Designing a small binder for a mixed hydrophobic and charged face of TrkA

The chemical problem at this site was to cover a patch of valines, leucines and prolines without stranding the charged side chains beside it. Burying hydrocarbon usually pays, whereas burying a charge without a partner is costly. The target was the potassium transporter TrkA from Actinomycetes, possibly just one domain of it, and the binder was an 88-residue helical miniprotein. All structures and binding effects here, however believable, are predictions and were never measured.

Target sequence: MDITRTTVPGVGVVHHFLTRGGQRFGVLLDQAGLRSLLLYGPDDPDVPVDRIALEHDEADQIAEVLHSAPIADRLASLERRLAELHGGSA

Starting binder: SKEKVKQLVDVFLDFISQFEELEDLKKEFKEYVKENSDKKIISYFMIFLLQTPDLNEEKAKNNPLFKVLLKEKEKAKELKEKIKKILS

Predicted complex (target, then binder):
């Protein structure tokens, strides 16, 4: 997946995503830290046509749904990594 | 087109030049125009327009441009209408 980052003067930062299937979307992070999704139409792949504003908790909920591994499994993996760093290969 | 981009840039610079608190934005925006393609400049103005329907004091707290847009409602409305017309 192609990801590019653009600072947008006076607005915030946009991450542009191009999937291997050729679909585009964006994530806008404004200067207040609020996140939005940018939607692109078929006519101009570089110019957004719509925006979905997200509250902080809504953005976090979407991120958790998109995660491929449950939080319990991620925690277990981190605990193993920390044990390896502190105690060698235990 | 190049003519649309020139009109958009001129309209926006005329607006932000009216406000001393936007001098840093003015410099940053001029560099952005120099360093980016016409399509990216058009994209900038679409993102700008898409931000304005839900603009509020929380979003403007640390954003000089949004503070001016909230304070100067009639000028902000005129700016947005000019940009929409050029983009249409």
């Amino acid at each position: 997946m192609d990801i590019t980052r653009t600072t947008v003067p006076g607005v915030g930062v946009v991450h542009h995503f191009l999937t291997r299937g050729g679909q585009r979307f964006g994530v806008l992070l404004d200067q207040a830290g609020l996140r939005s999704l940018l939607l692109y139409g078929p006519d101009d792949p570089d110019v957004p046509v719509d925006r979905i504003a997200l509250e902080h908790d809504e953005a976090d909920q979407i991120a958790e749904v998109l995660h491929s591994a449950p939080i319990a499994d991620r925690l277990a993996s981190l605990e193993r990594r920390l044990a390896e760093l502190h105690g060698g290969s235990a | 087109s190049k003519e649309k981009v020139k009109q958009l840039v001129d309209v926006f610079l005329d607006f932000i030049s009216q406000f001393e608190e936007l001098e840093d934005l003015k410099k940053e925006f001029k560099e952005y125009v120099k360093e980016n393609s016409d399509k990216k400049i058009i994209s900038y103005f679409m993102i700008f327009l898409l931000q304005t329907p839900d603009l509020n004091e929380e979003k403007a707290k640390n954003n000089p441009l949004f503070k001016v847009l909230l304070k100067e409602k009639e000028k902000a409305k005129e700016l947005k209408e000019k940009i929409k017309k050029i983009l249409s």

In the starting model, the binder's third helix lay across the target's V8, L38 and the stretch from D46 to R51. Its second helix met target P9, and later segments reached target G10, D30, Q31 and L34. Each candidate was compared with the parent, meaning the best design up to that point. Substitutions always refer to the binder.

The first candidate combined I47F and D54N. I47, in the third helix, had rested against target L38 and P48, while the loop residue D54 had formed a salt bridge with target R51. The calculation strongly disfavored the pair and found no reliable binding arrangement. A phenyl ring may have been too bulky, and asparagine lacks the charge that complements arginine, but either could have been responsible.

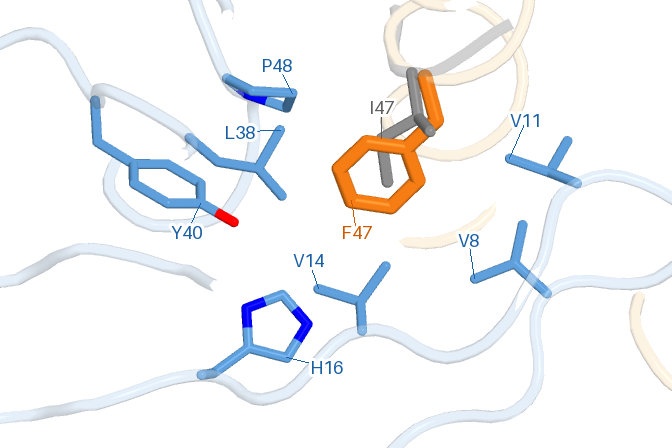
I47F near target V8, L38 and P48, with the old side chain in gray, the new one in orange and target residues in blue. The close-ups each come from a single predicted structure, whose polar contacts are dashed; the text counts only contacts that most of the models share.

Next came K59L with L65A. K59, in the fourth helix, had paired with target D30 and touched L34, though it also sat near the like charge of target R51. L65, in the fifth helix, had covered target G10. This candidate was disfavored. Leucine kept the L34 contact but lost the salt bridge, alanine made no lasting contact, and binder Q51 lost its hydrogen bond to target R51. Relieving the charge repulsion apparently did not make up for these losses.

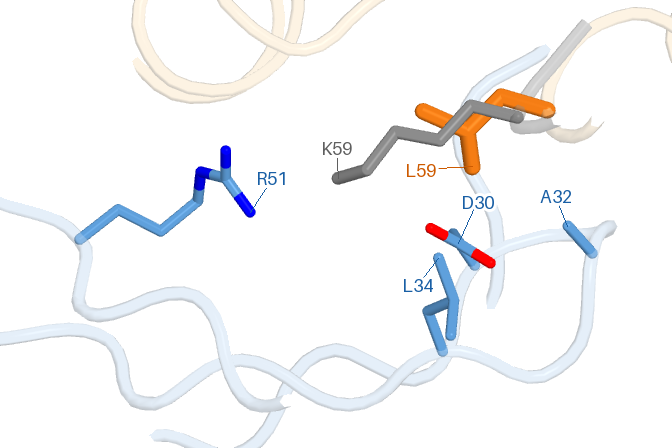
K59L beside target D30, L34 and R51.

I42V and Y44V both altered the third helix. I42 had touched target V47, and Y44 had lain against target V8 and P9 while hydrogen bonding to the P9 backbone. The calculation went against them. Valine at 42 still reached target V47, but valine at 44 kept only V8. Losing the hold on P9 was a plausible cause, as was valine's modest helix propensity.

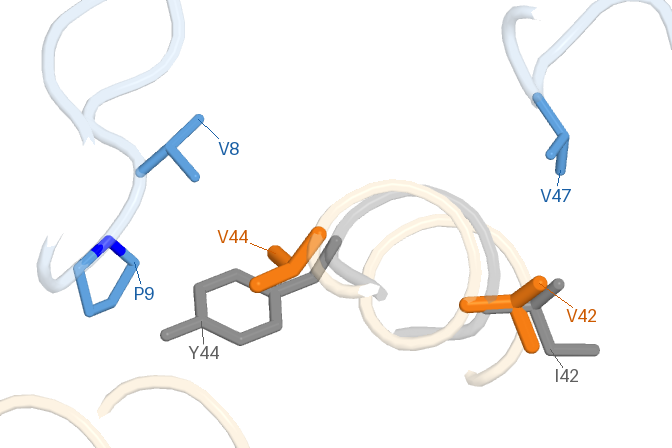
Y44V and I42V with target V8, P9 and V47.

Another candidate carried E28F and Q51R. E28, in the second helix, had leaned on target P9. Binder Q51, in the third, had contacted target V11, L28 and R51, hydrogen bonding to that arginine. The result was heavily disfavored, with no trustworthy model of the complex. Placing one arginine against another could have been repulsive, although the new ring at 28 could not be ruled out.

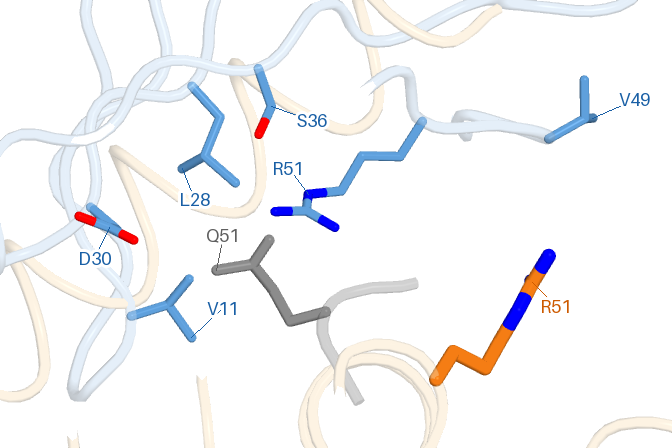
Q51R laid onto the parent's pose, near target V11, L28, D30 and R51.

M46Q was tried with S88N. M46, in the third helix, had packed against target V47 and P48, whereas the C-terminal S88 had no stable contact. The calculation preferred the parent. Glutamine kept both neighbors and even added a hydrogen bond to the target's P48 backbone, and N88 stayed clear of the target. The new bond may not have repaid the cost of taking an amide out of water onto a greasy surface.

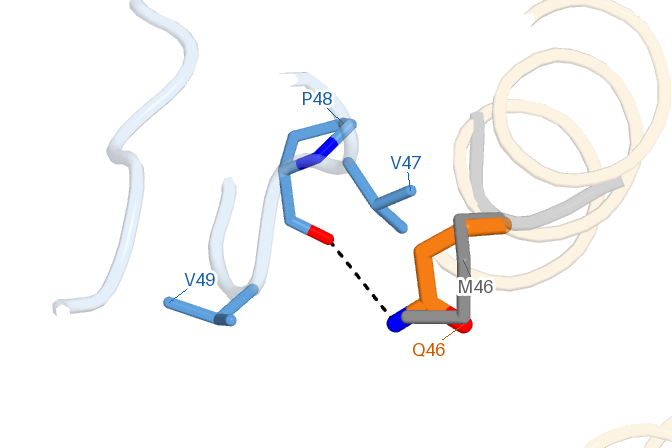
M46Q against target V47, P48 and V49.

Y32R and F66I followed. Y32, in the second helix, had packed against target P9, and F66, in the fifth, had only grazed target G10 and V11. This pair was disfavored. Arginine still touched P9, isoleucine made no regular contact, and binder Q51 lost its hydrogen bond to target R51. Aromatic rings stack well on proline and can support a binder's own core, so either loss might have mattered.

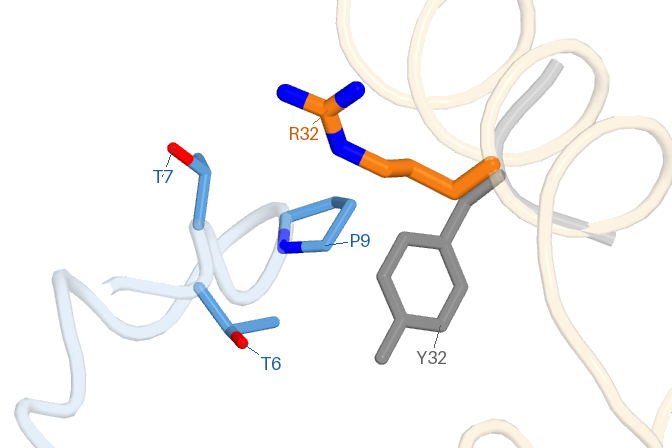
Y32R near target T6, T7 and P9.

The next candidate joined Y44L, at the tyrosine that held target V8 and P9, with K59R, at the lysine paired with target D30. It was favored by the calculation and became the parent. Leucine kept only the V8 contact, while arginine preserved the salt bridge and the packing on target L34. Binder I47 gained target V11, as binder Q51 lost both V11 and its hydrogen bond to target R51. Arginine's flat guanidinium group may have suited the carboxylate better than lysine did, but the two substitutions were not tested separately on this parent.

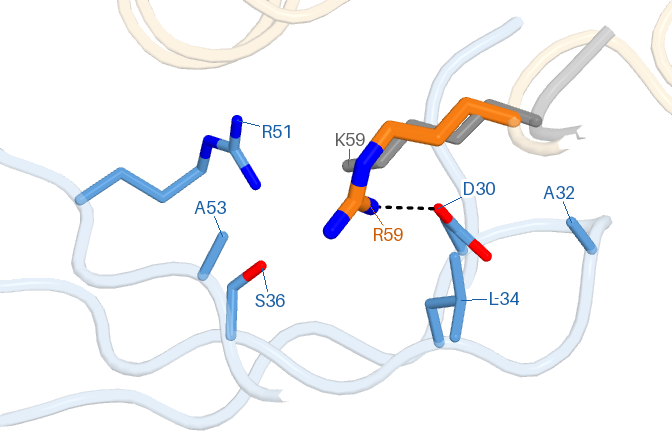
K59R among target D30, L34 and R51.

On this parent, Y32M was combined with L50P. Y32 had touched target P9. L50, in the third helix, had lain along target P48 through R51, with a backbone hydrogen bond to R51. The calculation strongly disfavored the candidate and could not place it with confidence. Proline lacks an amide hydrogen and distorts helices, making it the obvious suspect, though the tyrosine ring was gone too.

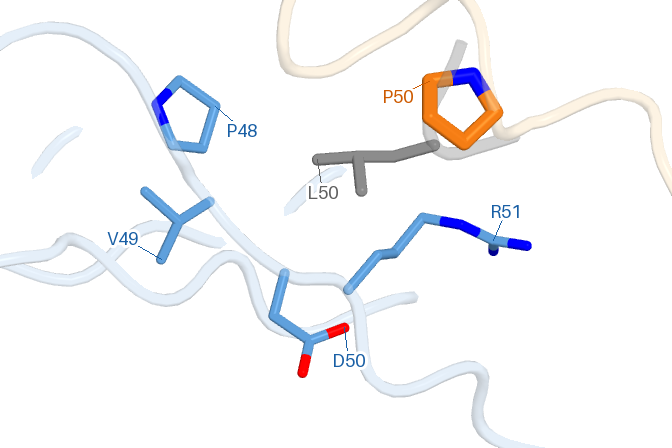
L50P laid onto the parent's pose, beside target P48, V49, D50 and R51.

L25V and N62L changed a second-helix leucine that had packed on target P9 and a loop asparagine that had just brushed target Q31. They were sharply disfavored. Valine left P9 and only skimmed target G10, while L62 remained marginal. Binder N63 also lost its hydrogen bond to target Q31, and binder I47 lost target V11. The shorter side chain at 25 may have loosened the fit around the proline loop.

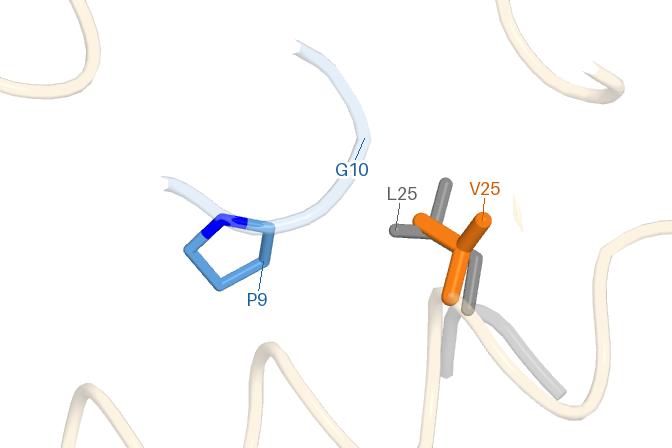
L25V near target P9 and G10.

E28W with L50M altered another neighbor of target P9, together with the leucine along target P48 to R51. The calculation came down heavily against them, and no dependable complex emerged. Tryptophan may have crowded the proline loop, or flexible methionine may have fitted less well than leucine. Without a pose, there were no contacts to decide between these ideas.

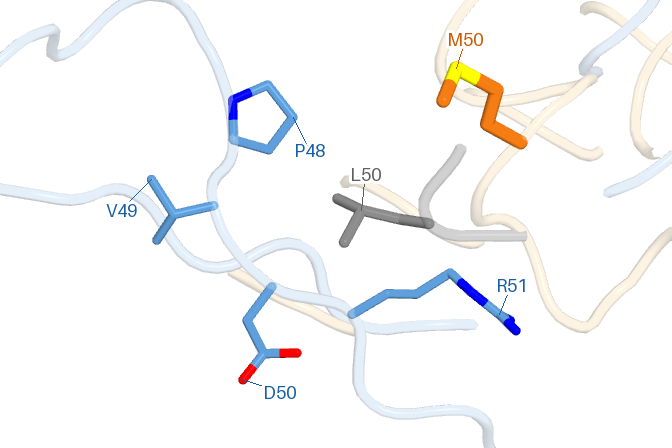
L50M laid onto the parent's pose, along target P48 through R51.

I47V was then paired with Q51R. In this parent, I47 had touched target V11, L38 and P48, and binder Q51 had touched target L28 and R51. This too was strongly disfavored and lacked a credible pose. Both candidates with arginine at binder position 51 had now lost the pose, consistent with crowding or repulsion, although the smaller valine could also have left a gap.

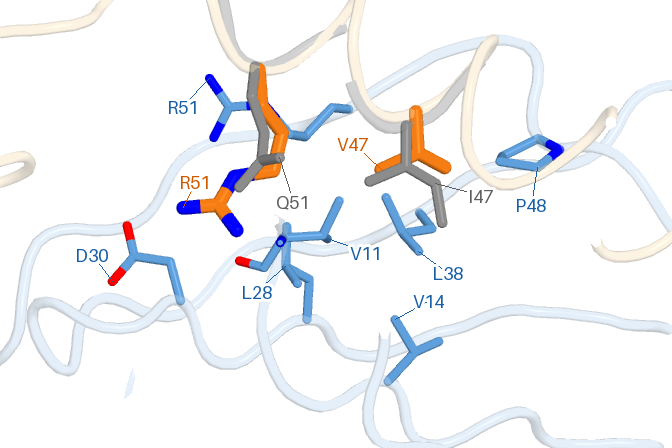
Q51R and I47V laid onto the parent's pose, near target V11, L28, L38, P48 and R51.

Q51M alone replaced the glutamine lying against target L28 and R51. It was disfavored by the calculation. Methionine kept those contacts and added target D30, while binder I47 lost target V11. A long nonpolar chain may have intruded on charged groups that needed water or a polar partner.

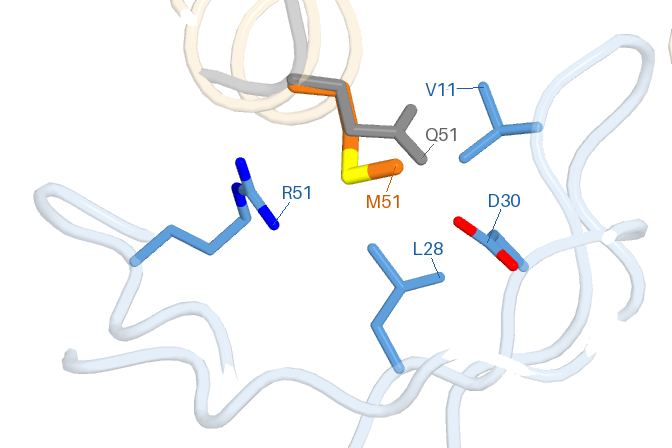
Q51M among target V11, L28, D30 and R51.

D54E lengthened the loop aspartate that had paired with target R51. The calculation disfavored it. The salt bridge survived, so the contacts did not explain the result. The extra methylene may have imposed a less comfortable geometry or more flexibility to freeze out.

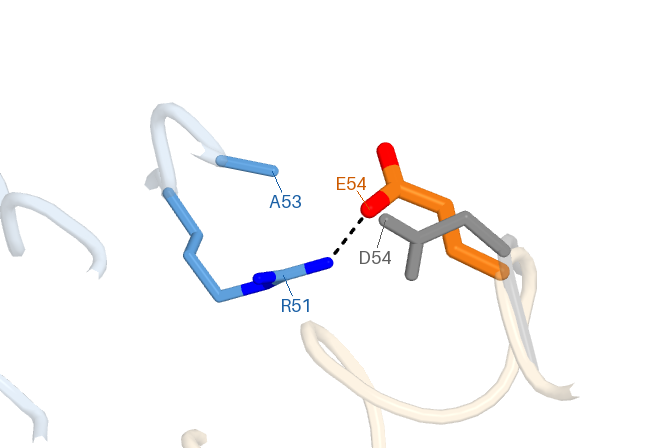
D54E beside target R51 and A53.

Q51A cut the glutamine next to target L28 and R51 down to a methyl group. The calculation favored it, and it was carried forward. Alanine only lightly touched target V11, L28 and R51, but its neighbors rearranged: binder I47 traded target V11 for V8, L25 gained G10, and S43 regained V47 as I42 let go of it. Given the results with methionine and arginine, the likeliest reading was that a small, helix-friendly residue let the helix settle better.

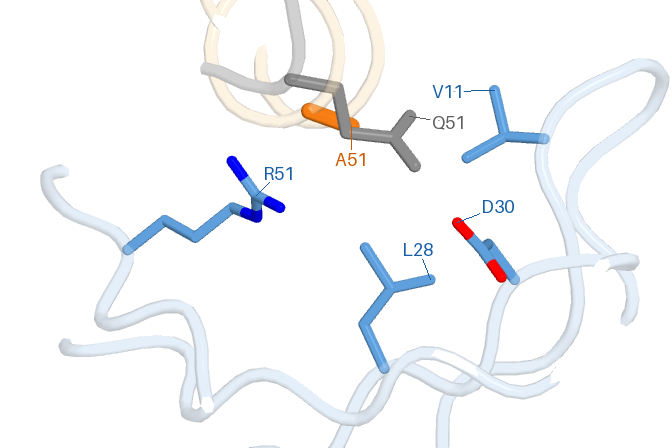
Q51A near target V11, L28, D30 and R51.

L44Y and R59W came next. L44 had by now packed against both target V8 and P9, and R59 had bridged to target D30 while touching L34. The combination was strongly disfavored. Tyrosine restored the hydrogen bond to the P9 backbone, but tryptophan kept only L34, and binder N63 lost its hold on target Q31. A bulky, neutral ring probably served the aspartate poorly and disturbed the adjoining loop.

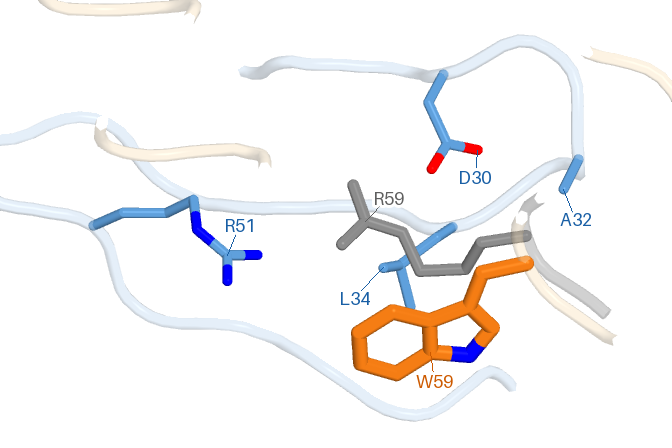
R59W beside target D30, A32, L34 and R51.

D54G removed the side chain that had paired with target R51. It was disfavored relative to the parent. Glycine made no persistent contact and binder L50 stopped packing on that arginine, although the backbone of binder P53 picked up a hydrogen bond to it. Taken with D54E, this suggested that both the charge and the short reach of aspartate mattered.

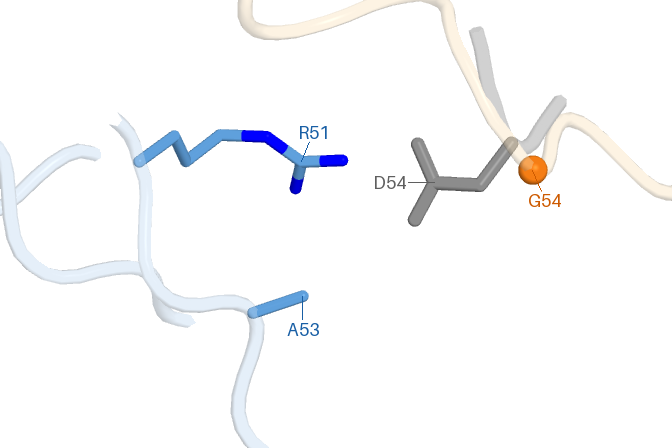
D54G near target R51 and A53.

E3F was combined with L44Y. E3, in the first helix, had no steady contact with the target, and L44 had rested on target V8 and P9. This candidate was favored and replaced the parent. Tyrosine again hydrogen bonded to the P9 backbone, binder I42 regained target V47, and binder L25 lost target G10. F3 stayed off the interface, which made tyrosine the more direct explanation, though an effect of F3 on the fold remained possible. The result also pointed to tryptophan as the trouble in the earlier L44Y pairing.

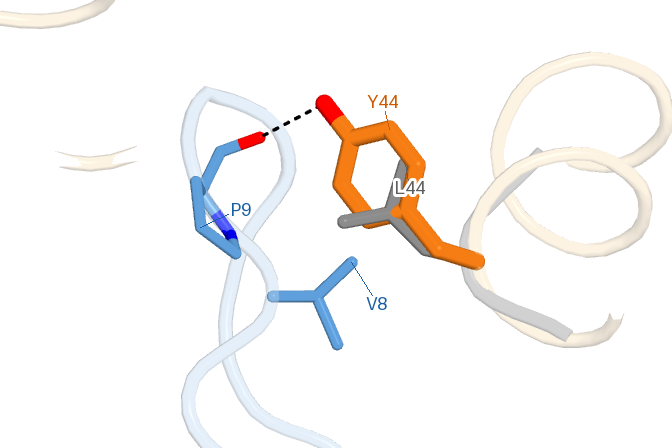
L44Y against target V8 and P9.

R59N by itself replaced the arginine that had engaged target D30 and L34. The calculation disfavored it. Asparagine scarcely reached target A32 and L34, and the D30 salt bridge vanished. So did binder D54's bridge to target R51 and binder N63's hydrogen bond to target Q31. A long, positive side chain here seemed to steady the surrounding polar network.

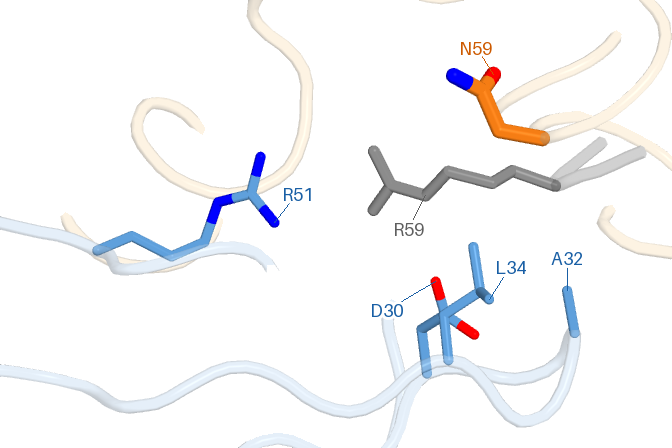
R59N near target D30, A32, L34 and R51.

The best design overall was the one produced by E3F and L44Y. With position 44 back to tyrosine, it differed from the start by E3F, Q51A and K59R, and the calculation favored it over the start by a wide margin. Its confidently modelled interface also included a salt bridge from binder K39 to target D44, and packing of binder F66 on target V11.

Final binder: SKFKVKQLVDVFLDFISQFEELEDLKKEFKEYVKENSDKKIISYFMIFLLATPDLNEERAKNNPLFKVLLKEKEKAKELKEKIKKILS

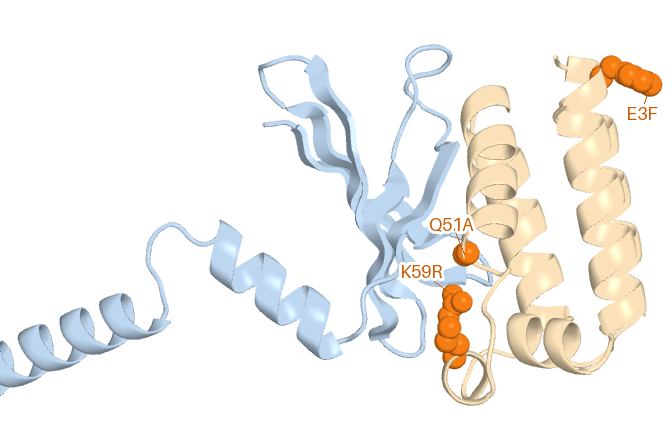
The final complex, with the target in pale blue, the binder in pale orange and side chains that differ from the start as orange spheres.

For this target, the predictions favored a helix that laid hydrophobic side chains, binder M46, I47 and L50, over target L38, V47 and P48, with backbone hydrogen bonds from binder S43 to target D46 and from L50 to target R51. Around target V8 and P9 they favored binder L25, E28, Y32 and Y44, although leucine was workable at 44. The polar edge was best served by a long cation at binder 59 for target D30, aspartate at 54 for target R51, and N63 for target G10 and Q31, with a small residue at binder 51.

Single substitutions argued against methionine at 51, lengthening or removing the aspartate at 54, and a short, neutral residue at 59. Paired substitutions argued, less conclusively, against arginine at 51, large rings at 28, valine at 25, glutamine at 46, and changes to I47 or L50. In these predictions an added contact was no guarantee of improvement, and matching each side chain's size and charge to its surroundings appeared to count for more.